# Shaping an antibody against a thioesterase

The target is a thioesterase from Gammaproteobacteria: MRITAADAGEETLTIVMPLKPEFERQAGTGQFHGGPIAALIDTAGCFALIMLQGHGVPTVNFRTDYLRPAVNTSLTAIAKVRRVGRLVGVVDVDVFDDDTRLVAVGRGTFGSQGD

The starting binder is an antibody Fv: VH: QVQLVQSGAEVKKPGSSVKVSCKASGGTSGHSSTSWVRQAPGQGLEWMGWILPFLGATNYAQKFQGRVIITADESSNTAYMELNSLKSEDTAVYYCAKHYFDLGFSFSSGSGSDELIWGQGTMVTVSS VL: DIVLTQTPLSLPVSLGDQASISCRSSQSVEELGGEKRFHWYLQKPGQSPKLLIYKVSNRDSGVPDRFSGSGSGTDFTLKISRVEAEDLGVYFCSQISRGVVRTFGAGTKLELK

Backbone model:
């Protein structure tokens, strides 16, 4: 995973995750497994909040909706912070393929306490 | 124990630029942010901005946007602050201050979540 | 940005006096984990600022119990029950807001009469 943009003013963070053999649903298919996509969403959400709060945060929960197969592509996750609350922060994440098609969406809830 | 050592004092002319360095040594590994804070003679502390290198994120105080550039070189544990278009009002001691944290899922409390480790300060004098 | 207004700017004392320093914020200070990100620093002559009180009322390690902090709403107070010579210097309030934006009060100089 590589962070390609982080904008504290817009409260957004972008991560690119290339396809690797260990991320494939089945060897040789070129199709991402759901697990790596969920991990990308969790990571992008967490990092967006770290940018705004200045410390590490724990994941409380997150939801992933898989909308389209991701085949022979890298993935670009764009996290947008929705709220930094006293107890929790909420982040939306959209995941795109190289053709800018939306392949997954998620929302994460993260703790607001410091590490 | 982390120690922050800043570059030496500088004398500059109006309209020029200054670049101050802040090198960390003696610390354990971990992620950090670096803030830059200045203090004009006999005046209070004024936050200029910060960098969080592992995210490539910066945030600048509104007063300094367009004039300040904060960068970091993680391989040398060095952060930099460059202030452009210097005026006499920019004469101050410039401090770096670092906050260290982990990405872990554990909850922690105490001063560590907001604690800063300060450098010794760098005097920058702007005069004609 | 949140503006912090300290009063007084200068506080002359005799050793053994009680001292009280106020800081008022222009808007609510960010609260994370149930605690406000509001801190007090002491800067002695020729030194960098040092953390004294964190998250309104918590003393940093090694800070004597003659120092206490409190706050309600947008009003915060630092008290010293009996001033000692080592307490002389400039006290700054500070807050951390969203995006890790830090602001400081103008400072209160605690000095001998």
């Amino acid at each position: 995973m590589r962070i390609t943009a982080a904008d504290a003013g817009e409260e957004t963070l972008t991560i690119v995750m290339p396809l690797k053999p260990e991320f494939e649903r089945q060897a040789g298919t070129g199709q991402f497994h759901g697990g790596p996509i969920a991990a990308l969403i969790d990571t992008a959400g967490c990092f967006a909040l770290i940018m705004l709060q200045g410390h590490g945060v724990p994941t409380v929960n997150f939801r992933t909706d898989y909308l389209r197969p991701a085949v022979n592509t890298s993935l670009t996750a764009i996290a947008k912070v929705r709220r930094v609350g006293r107890l929790v922060g909420v982040v939306d994440v959209d995941v795109f393929d190289d053709d800018t098609r939306l392949v997954a969406v998620g929302r994460g809830t993260f703790g607001s306490q410091g590490d | 124990q982390v120690q922050l050592v800043q570059s030496g004092a500088e004398v500059k002319k109006p309209g020029s630029s200054v670049k101050v360095s802040c090198k960390a040594s003696g610390g354990t590994s971990g992620h950090s942010s670096t803030s830059w804070v200045r203090q004009a003679p006999g005046q209070g502390l004024e936050w200029m901005g910060w960098i969080l290198p592992f995210l490539g994120a910066t945030n600048y105080a509104q007063k300094f946007q367009g004039r300040v550039i904060i960068t970091a070189d993680e391989s040398s544990n060095t952060a930099y602050m460059e202030l452009n278009s210097l005026k006499s009002e920019d004469t101050a001691v410039y401090y770096c201050a670092k906050h260290y944290f982990d990405l872990g899922f554990s909850f922690s409390s105490g001063s560590g979540s907001d604690e800063l480790i300060w450098g010794q300060g760098t005097m920058v004098t702007v005069s004609s | 940005d949140i503006v912090l207004t300290q009063t007084p700017l200068s506080l002359p004392v005799s050793l053994g006096d009680q001292a009280s320093i106020s800081c008022r914020s222009s808007q609510s200070v960010e609260e994370l984990g149930g605690e406000k990100r509001f801190h007090w620093y002491l800067q002695k002559p020729g030194q960098s600022p040092k953390l004294l009180i964190y998250k309104v009322s918590n003393r940093d390690s090694g800070v004597p119990d003659r120092f206490s902090g409190s706050g309600s709403g947008t009003d915060f107070t630092l008290k010293i029950s009996r001033v000692e010579a080592e307490d002389l210097g400039v006290y700054f309030c500070s807050q951390i807001s969203r995006g890790v934006v830090r602001t400081f009060g103008a400072g209160t100089k605690l000095e001998l009469k």

The site centers on a target helix carrying F47, I50, M51, L52 and Q53. Heavy-chain loops cover its hydrophobic face, while light-chain loops meet the helix end, V84 and the charged residues E11 and R86.

Binder residues are always marked heavy or light, and unmarked residues belong to the target. Numbering runs sequentially along each chain, without an antibody scheme. The structures are computed, so every binding effect is a prediction rather than a measurement. Each step mutates the working design, the best so far.

## CDR-H2 and the surrounding loops

Problem: Real talk, is heavy F54->E bad news for predicted binding?

Solution: Yes, it suffers badly. The CDR-H2 phenylalanine rests against F47 and I50, whereas glutamate finds no lasting partner. The binder shifts, and heavy L55 loses L13 and M51. A charge probably suits this oily surface poorly.

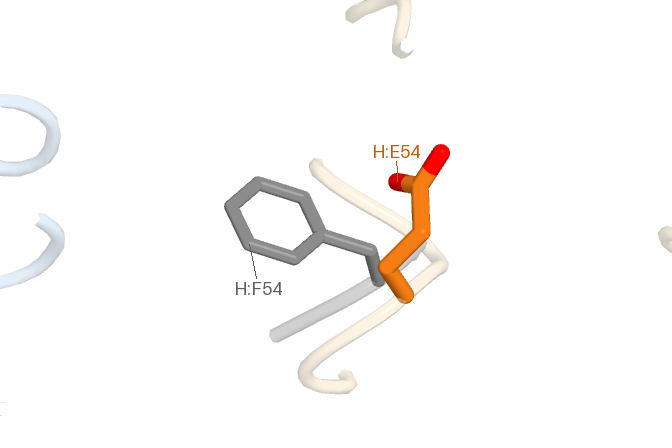
Heavy F54->E, with the old binder laid onto the new pose, shows the old side chain in gray and the new in orange, with no target residue (blue in other close-ups) near enough to draw. The close-ups each come from a single predicted structure, whose polar contacts are dashed; the discussion ignores those that don't recur across predictions.

Problem: Does the heavy L52->T variant lose affinity for the target?

Solution: Yes, a large loss is predicted. Leucine only grazes I50 and M51, yet with threonine the binder cannot be placed reliably. Such faint contacts do not explain the loss; perhaps leucine supports the loop's shape.

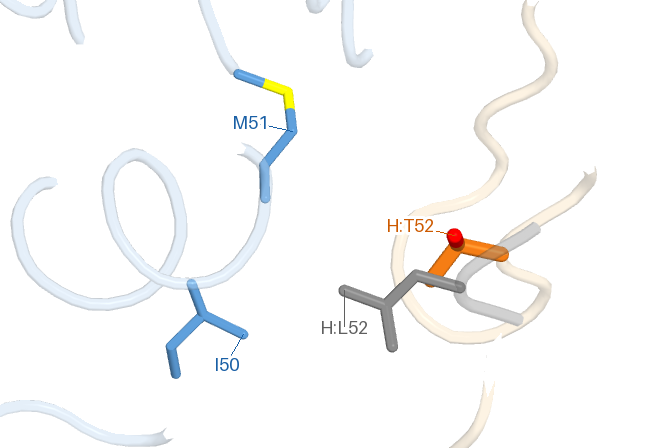
Heavy L52->T is shown beside target I50 and M51.

Problem: True or false: the variant with heavy G56->E, heavy F107->K and light R98->Q binds less tightly than the working design.

Solution: True, its modeled binding is weaker. Light R98 gives up its salt bridge to E11 and its contact with V84. Heavy K107 only skims Q113, where phenylalanine sat snugly, and heavy E56 merely brushes I3. The binder also shifts. The missing charge pair is a plausible cause, but this step cannot isolate it.

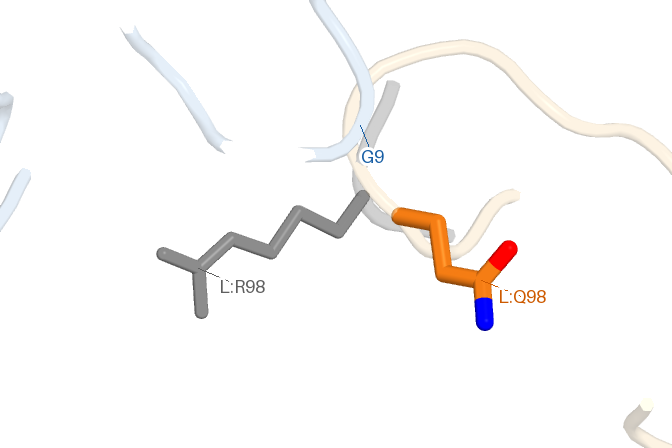
Light R98->Q appears near target G9, with the old binder laid onto the new pose.

Problem: Could you tell me how binding shifts, if at all, with heavy L55->Y?

Solution: It is predicted to shift sharply downward. Leucine nestles among I3, L13, F47 and M51, while the tyrosine variant has no dependable placement. This hydrophobic hollow may be too tight for a larger ring with a polar tip.

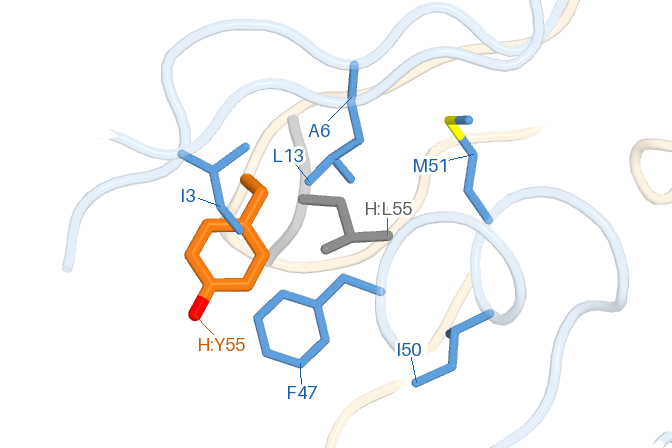
Heavy L55->Y, overlaid on the earlier pose, is shown among target I3, L13, F47 and M51.

## CDR-L3, CDR-H3 and their neighbors

Problem: Would swapping the working design for the variant with heavy N59->G, light G99->D and light V100->G improve our hit?

Solution: No, a major setback is predicted. Originally, light G99 makes a backbone hydrogen bond with L52, light V100 leans on Q53, and heavy N59 grazes A8. The variant yields no convincing complex. New glycines could loosen the loops, or aspartate could disturb the close approach to the helix.

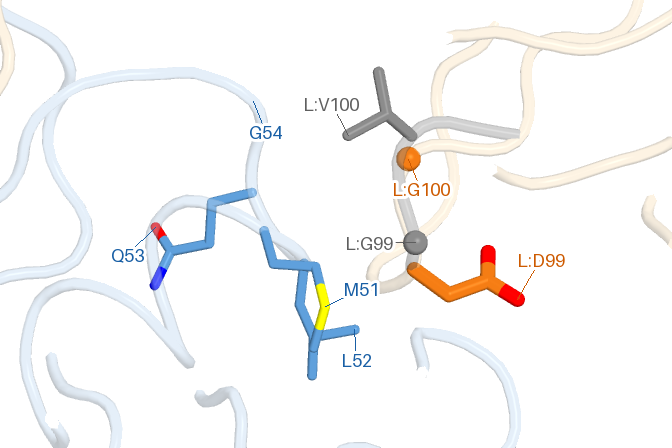
Light V100->G and light G99->D are overlaid on the earlier pose beside target M51, L52, Q53 and G54.

Problem: True or false: heavy L103->S, heavy F107->Y and light E31->Q would together boost affinity.

Solution: False; computed affinity falls steeply, and the binder's position becomes uncertain. The mutations replace a leucine against F47, add a hydroxyl to the ring against Q113, and neutralize the salt-bridge partner of R86. Any of these could contribute.

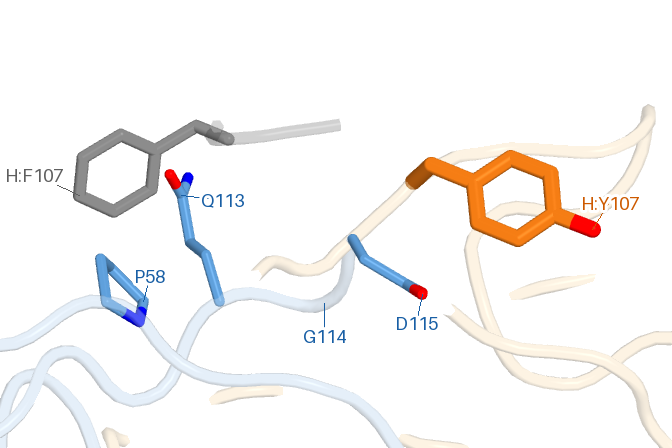
Heavy F107->Y is overlaid on the earlier pose near target P58, Q113, G114 and D115.

Problem: Frankly, are heavy F54->V, heavy S113->I and light G33->S bad news for binding?

Solution: Yes, predicted binding suffers greatly, and no trustworthy arrangement emerges. Beforehand, heavy F54 covers F47 and I50, heavy S113 skims H55, and light G33 bonds to the R86 backbone. Valine may be too short to replace the ring, though the three effects are entangled.

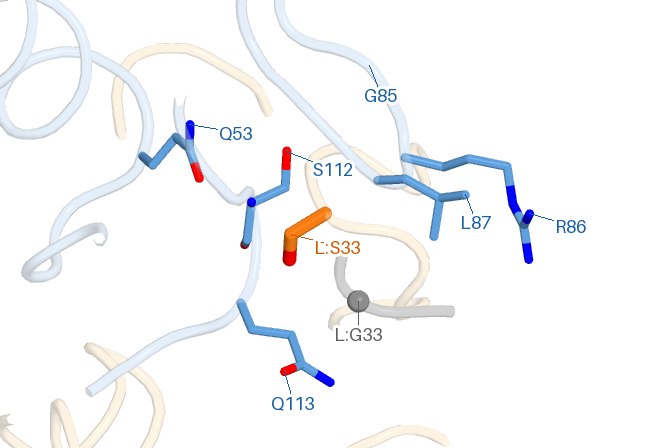
Light G33->S is overlaid on the earlier pose near target Q53, G85, R86 and S112.

Problem: Does the variant with heavy L55->H and heavy F101->G lose affinity?

Solution: Yes, it is expected to lose a great deal, and its placement is unresolved. Polar histidine replaces the leucine in the hydrophobic hollow, while glycine removes the ring lying against I50 and H55. Both plausibly weaken the nonpolar center of the interface.

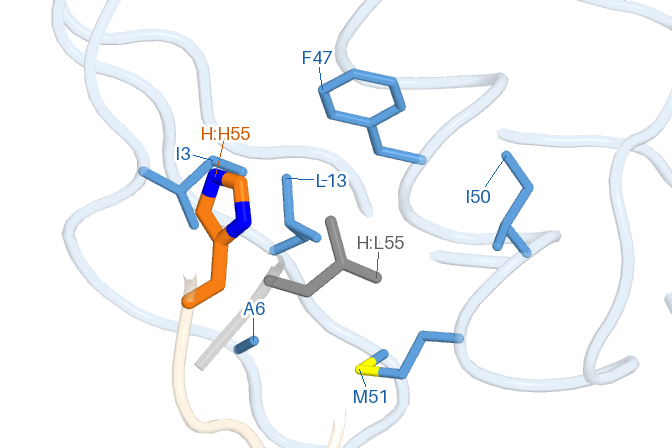
Heavy L55->H is overlaid on the earlier pose among target I3, L13, F47 and M51.

Problem: True or false: the light R98->A variant binds less tightly than the working design.

Solution: True, it is predicted to bind less tightly. Alanine just brushes L52, replacing neither the E11 salt bridge nor the V84 contact, and light G33 loses its bond to R86. Together with the earlier glutamine variant, this suggests that arginine's reach and charge are useful here.

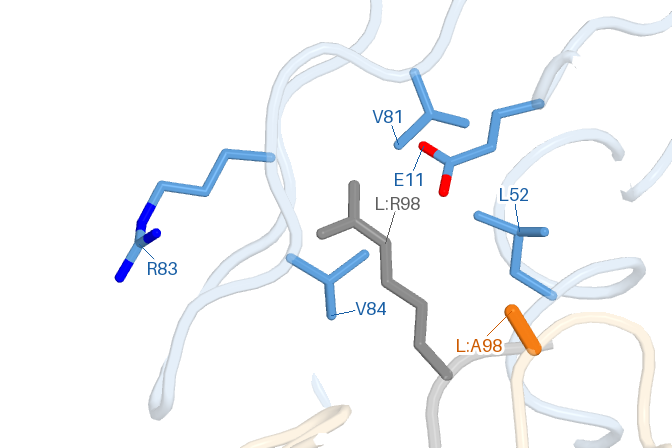
Light R98->A is shown with target E11, L52, V81, R83 and V84.

## CDR-L1 and the contacts around the helix end

Problem: How does binding shift, if at all, with light G33->S alone?

Solution: Predicted binding shifts upward, and this becomes the working design. The position trades its backbone hydrogen bond with R86 for one to Q53. Light L32 loses contact with Q53 and S112, but light E35 gains hydrogen bonds to Q53 and H55, so the benefit may come from the loop resettling. The earlier loss involving this serine therefore probably stems from the accompanying heavy mutations.

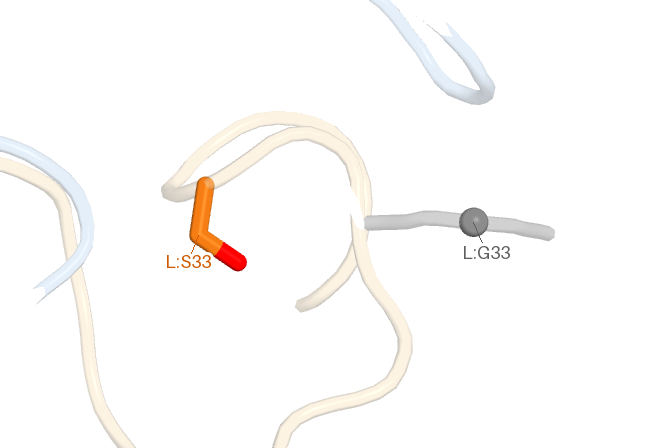
Light G33->S is shown with the old binder laid onto the new pose and no target residue close enough to draw.

Problem: Would adopting heavy F101->Y, heavy F107->L and heavy G112->R improve our hit?

Solution: No, the prediction is a setback. Tyrosine keeps I50 and H55 and adds G54, leucine settles against P58, and arginine finds no stable partner. Meanwhile, heavy L103 lets go of F47. That loss may outweigh the additions, but the contacts leave the cause open.

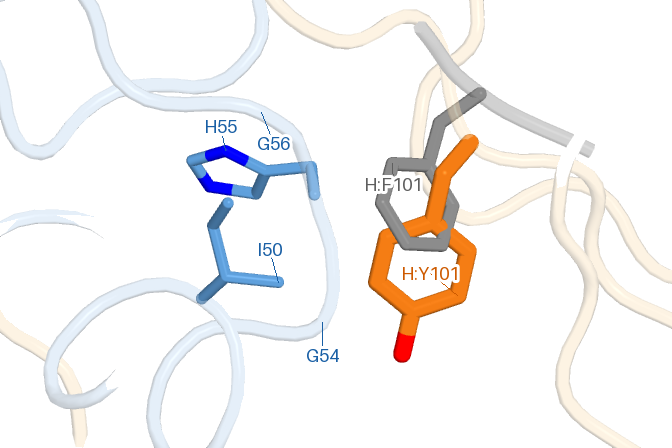
Heavy F101->Y is shown with target I50, G54, H55 and G56.

Problem: True or false: heavy F101->L, heavy D102->Y and light S33->D would boost affinity.

Solution: False; modeled affinity drops sharply, with no credible docking. The mutations remove the aromatic ring against I50 and H55, enlarge a residue that hardly reaches G56, and put a charge where light S33 bonds to Q53. Poorer fit or a buried charge could be responsible.

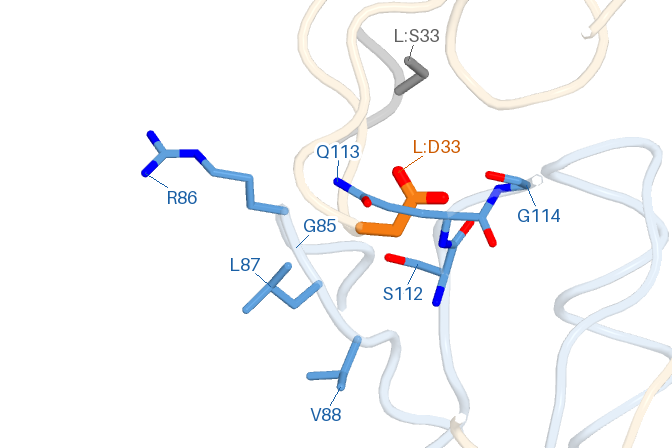
Light S33->D is overlaid on the earlier pose near target G85, R86, V88 and S112.

Problem: Real talk, do heavy F54->I and light G99->V spell trouble for binding?

Solution: Yes, predicted binding suffers severely, and the complex is poorly defined. Isoleucine is hydrophobic but lacks the flat ring that meets F47 and I50. Valine adds bulk where glycine bonds to the L52 backbone. Both positions appear in earlier large losses, so either could matter.

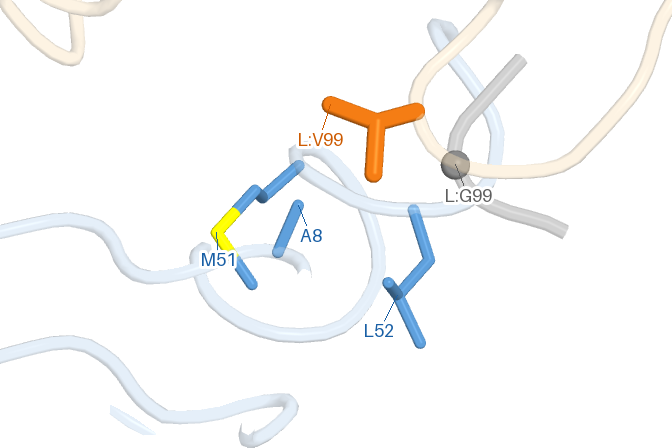
Light G99->V is shown beside target A8, M51 and L52.

## CDR-H1, CDR-H3 and CDR-L1

Problem: Does the variant with heavy S33->F and heavy F105->G lose affinity?

Solution: No, it gains predicted affinity, and both mutations join the working design. Heavy S33 has no regular partner, whereas phenylalanine reaches G54. Heavy F105 only grazes P58; with glycine there, both it and heavy F107 form backbone hydrogen bonds with T59. Heavy W50 also gains A8, although some M51 contacts and the light S33 bond to Q53 disappear. Filling a gap and freeing the backbone may both help.

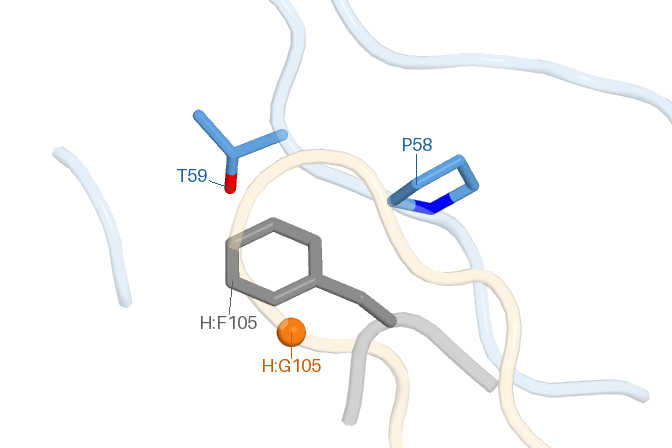
Heavy F105->G is shown with target P58 and T59.

Problem: True or false: the variant with heavy F107->K, heavy S113->R and light S33->L binds less tightly than the working design.

Solution: False; it is predicted to bind more tightly, and all three mutations are kept. Light S33 by now only brushes Q53, while leucine tucks among Q53, V57, V84 and V88 and makes backbone hydrogen bonds with G85 and R86. Heavy R113 lies against H55 and hydrogen-bonds to it, where serine had no steady contact. Heavy K107 gives up the T59 bond. Filling a largely hydrophobic pocket is an appealing explanation, but the credit belongs to the set.

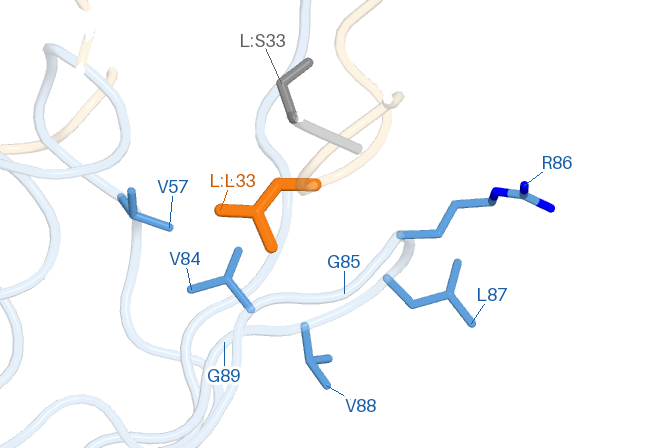
Light S33->L appears among target V57, V84, G85, R86 and V88, with the old binder laid onto the new pose.

Problem: Can you tell me how binding shifts, if at all, with heavy S109->G, light L33->F and light E35->D?

Solution: Predicted binding stays about level, so the working design stands. Phenylalanine keeps leucine's contacts and adds L49, G89 and G111. However, the shorter light D35 loses the hydrogen bonds to Q53 and H55, and heavy R113 releases H55. Heavy position 109 has no lasting contact either way. Extra packing may offset the lost polar bonds.

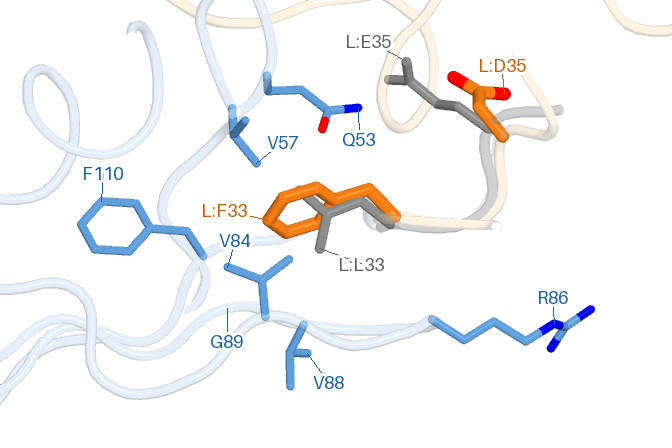
Light L33->F and light E35->D are shown with target Q53, V57, V84, V88 and G89.

## The whole interface

The best design carries heavy S33->F, heavy F105->G, heavy F107->K, heavy S113->R and light G33->L, reached by way of serine. It is predicted to bind far better than the start, with a confidently modeled interface.

Its sequence is: VH: QVQLVQSGAEVKKPGSSVKVSCKASGGTSGHSFTSWVRQAPGQGLEWMGWILPFLGATNYAQKFQGRVIITADESSNTAYMELNSLKSEDTAVYYCAKHYFDLGGSKSSGSGRDELIWGQGTMVTVSS VL: DIVLTQTPLSLPVSLGDQASISCRSSQSVEELLGEKRFHWYLQKPGQSPKLLIYKVSNRDSGVPDRFSGSGSGTDFTLKISRVEAEDLGVYFCSQISRGVVRTFGAGTKLELK

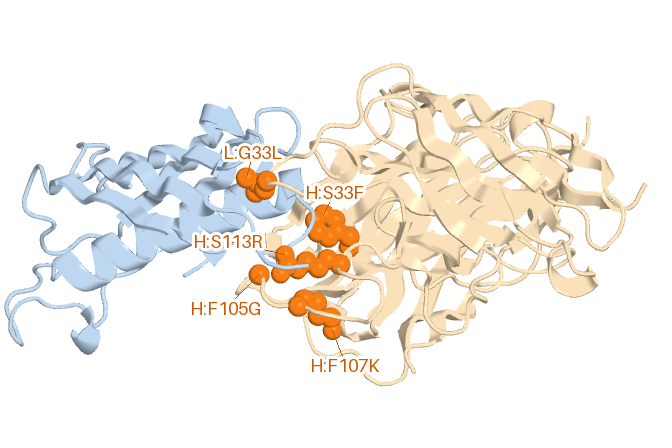
The final complex shows the target in pale blue and the binder in pale orange, with side chains that differ from the start as orange spheres.

For this target, the predictions favor close-fitting hydrophobic cover around F47 and I50: phenylalanine at heavy 54 and 101, and leucine at heavy 52, 55 and 103. They also favor arginine at light 98 opposite E11, and keeping light G99 where the backbone meets L52.

With less certainty, because the mutations come in groups, they favor leucine or possibly phenylalanine at light 33 for the pocket lined by V57, V84 and V88, an aromatic ring at heavy 33, and glycine at heavy 105. Long polar side chains, as in light E35 and heavy R113, appear to suit the patch formed by Q53 and H55.

The predictions argue against a negative charge at heavy 54, a bulky polar ring at heavy 55, threonine at heavy 52 and a shortened light 98. Extra contacts alone do not guarantee better predicted binding, so check what each mutation costs elsewhere in the interface.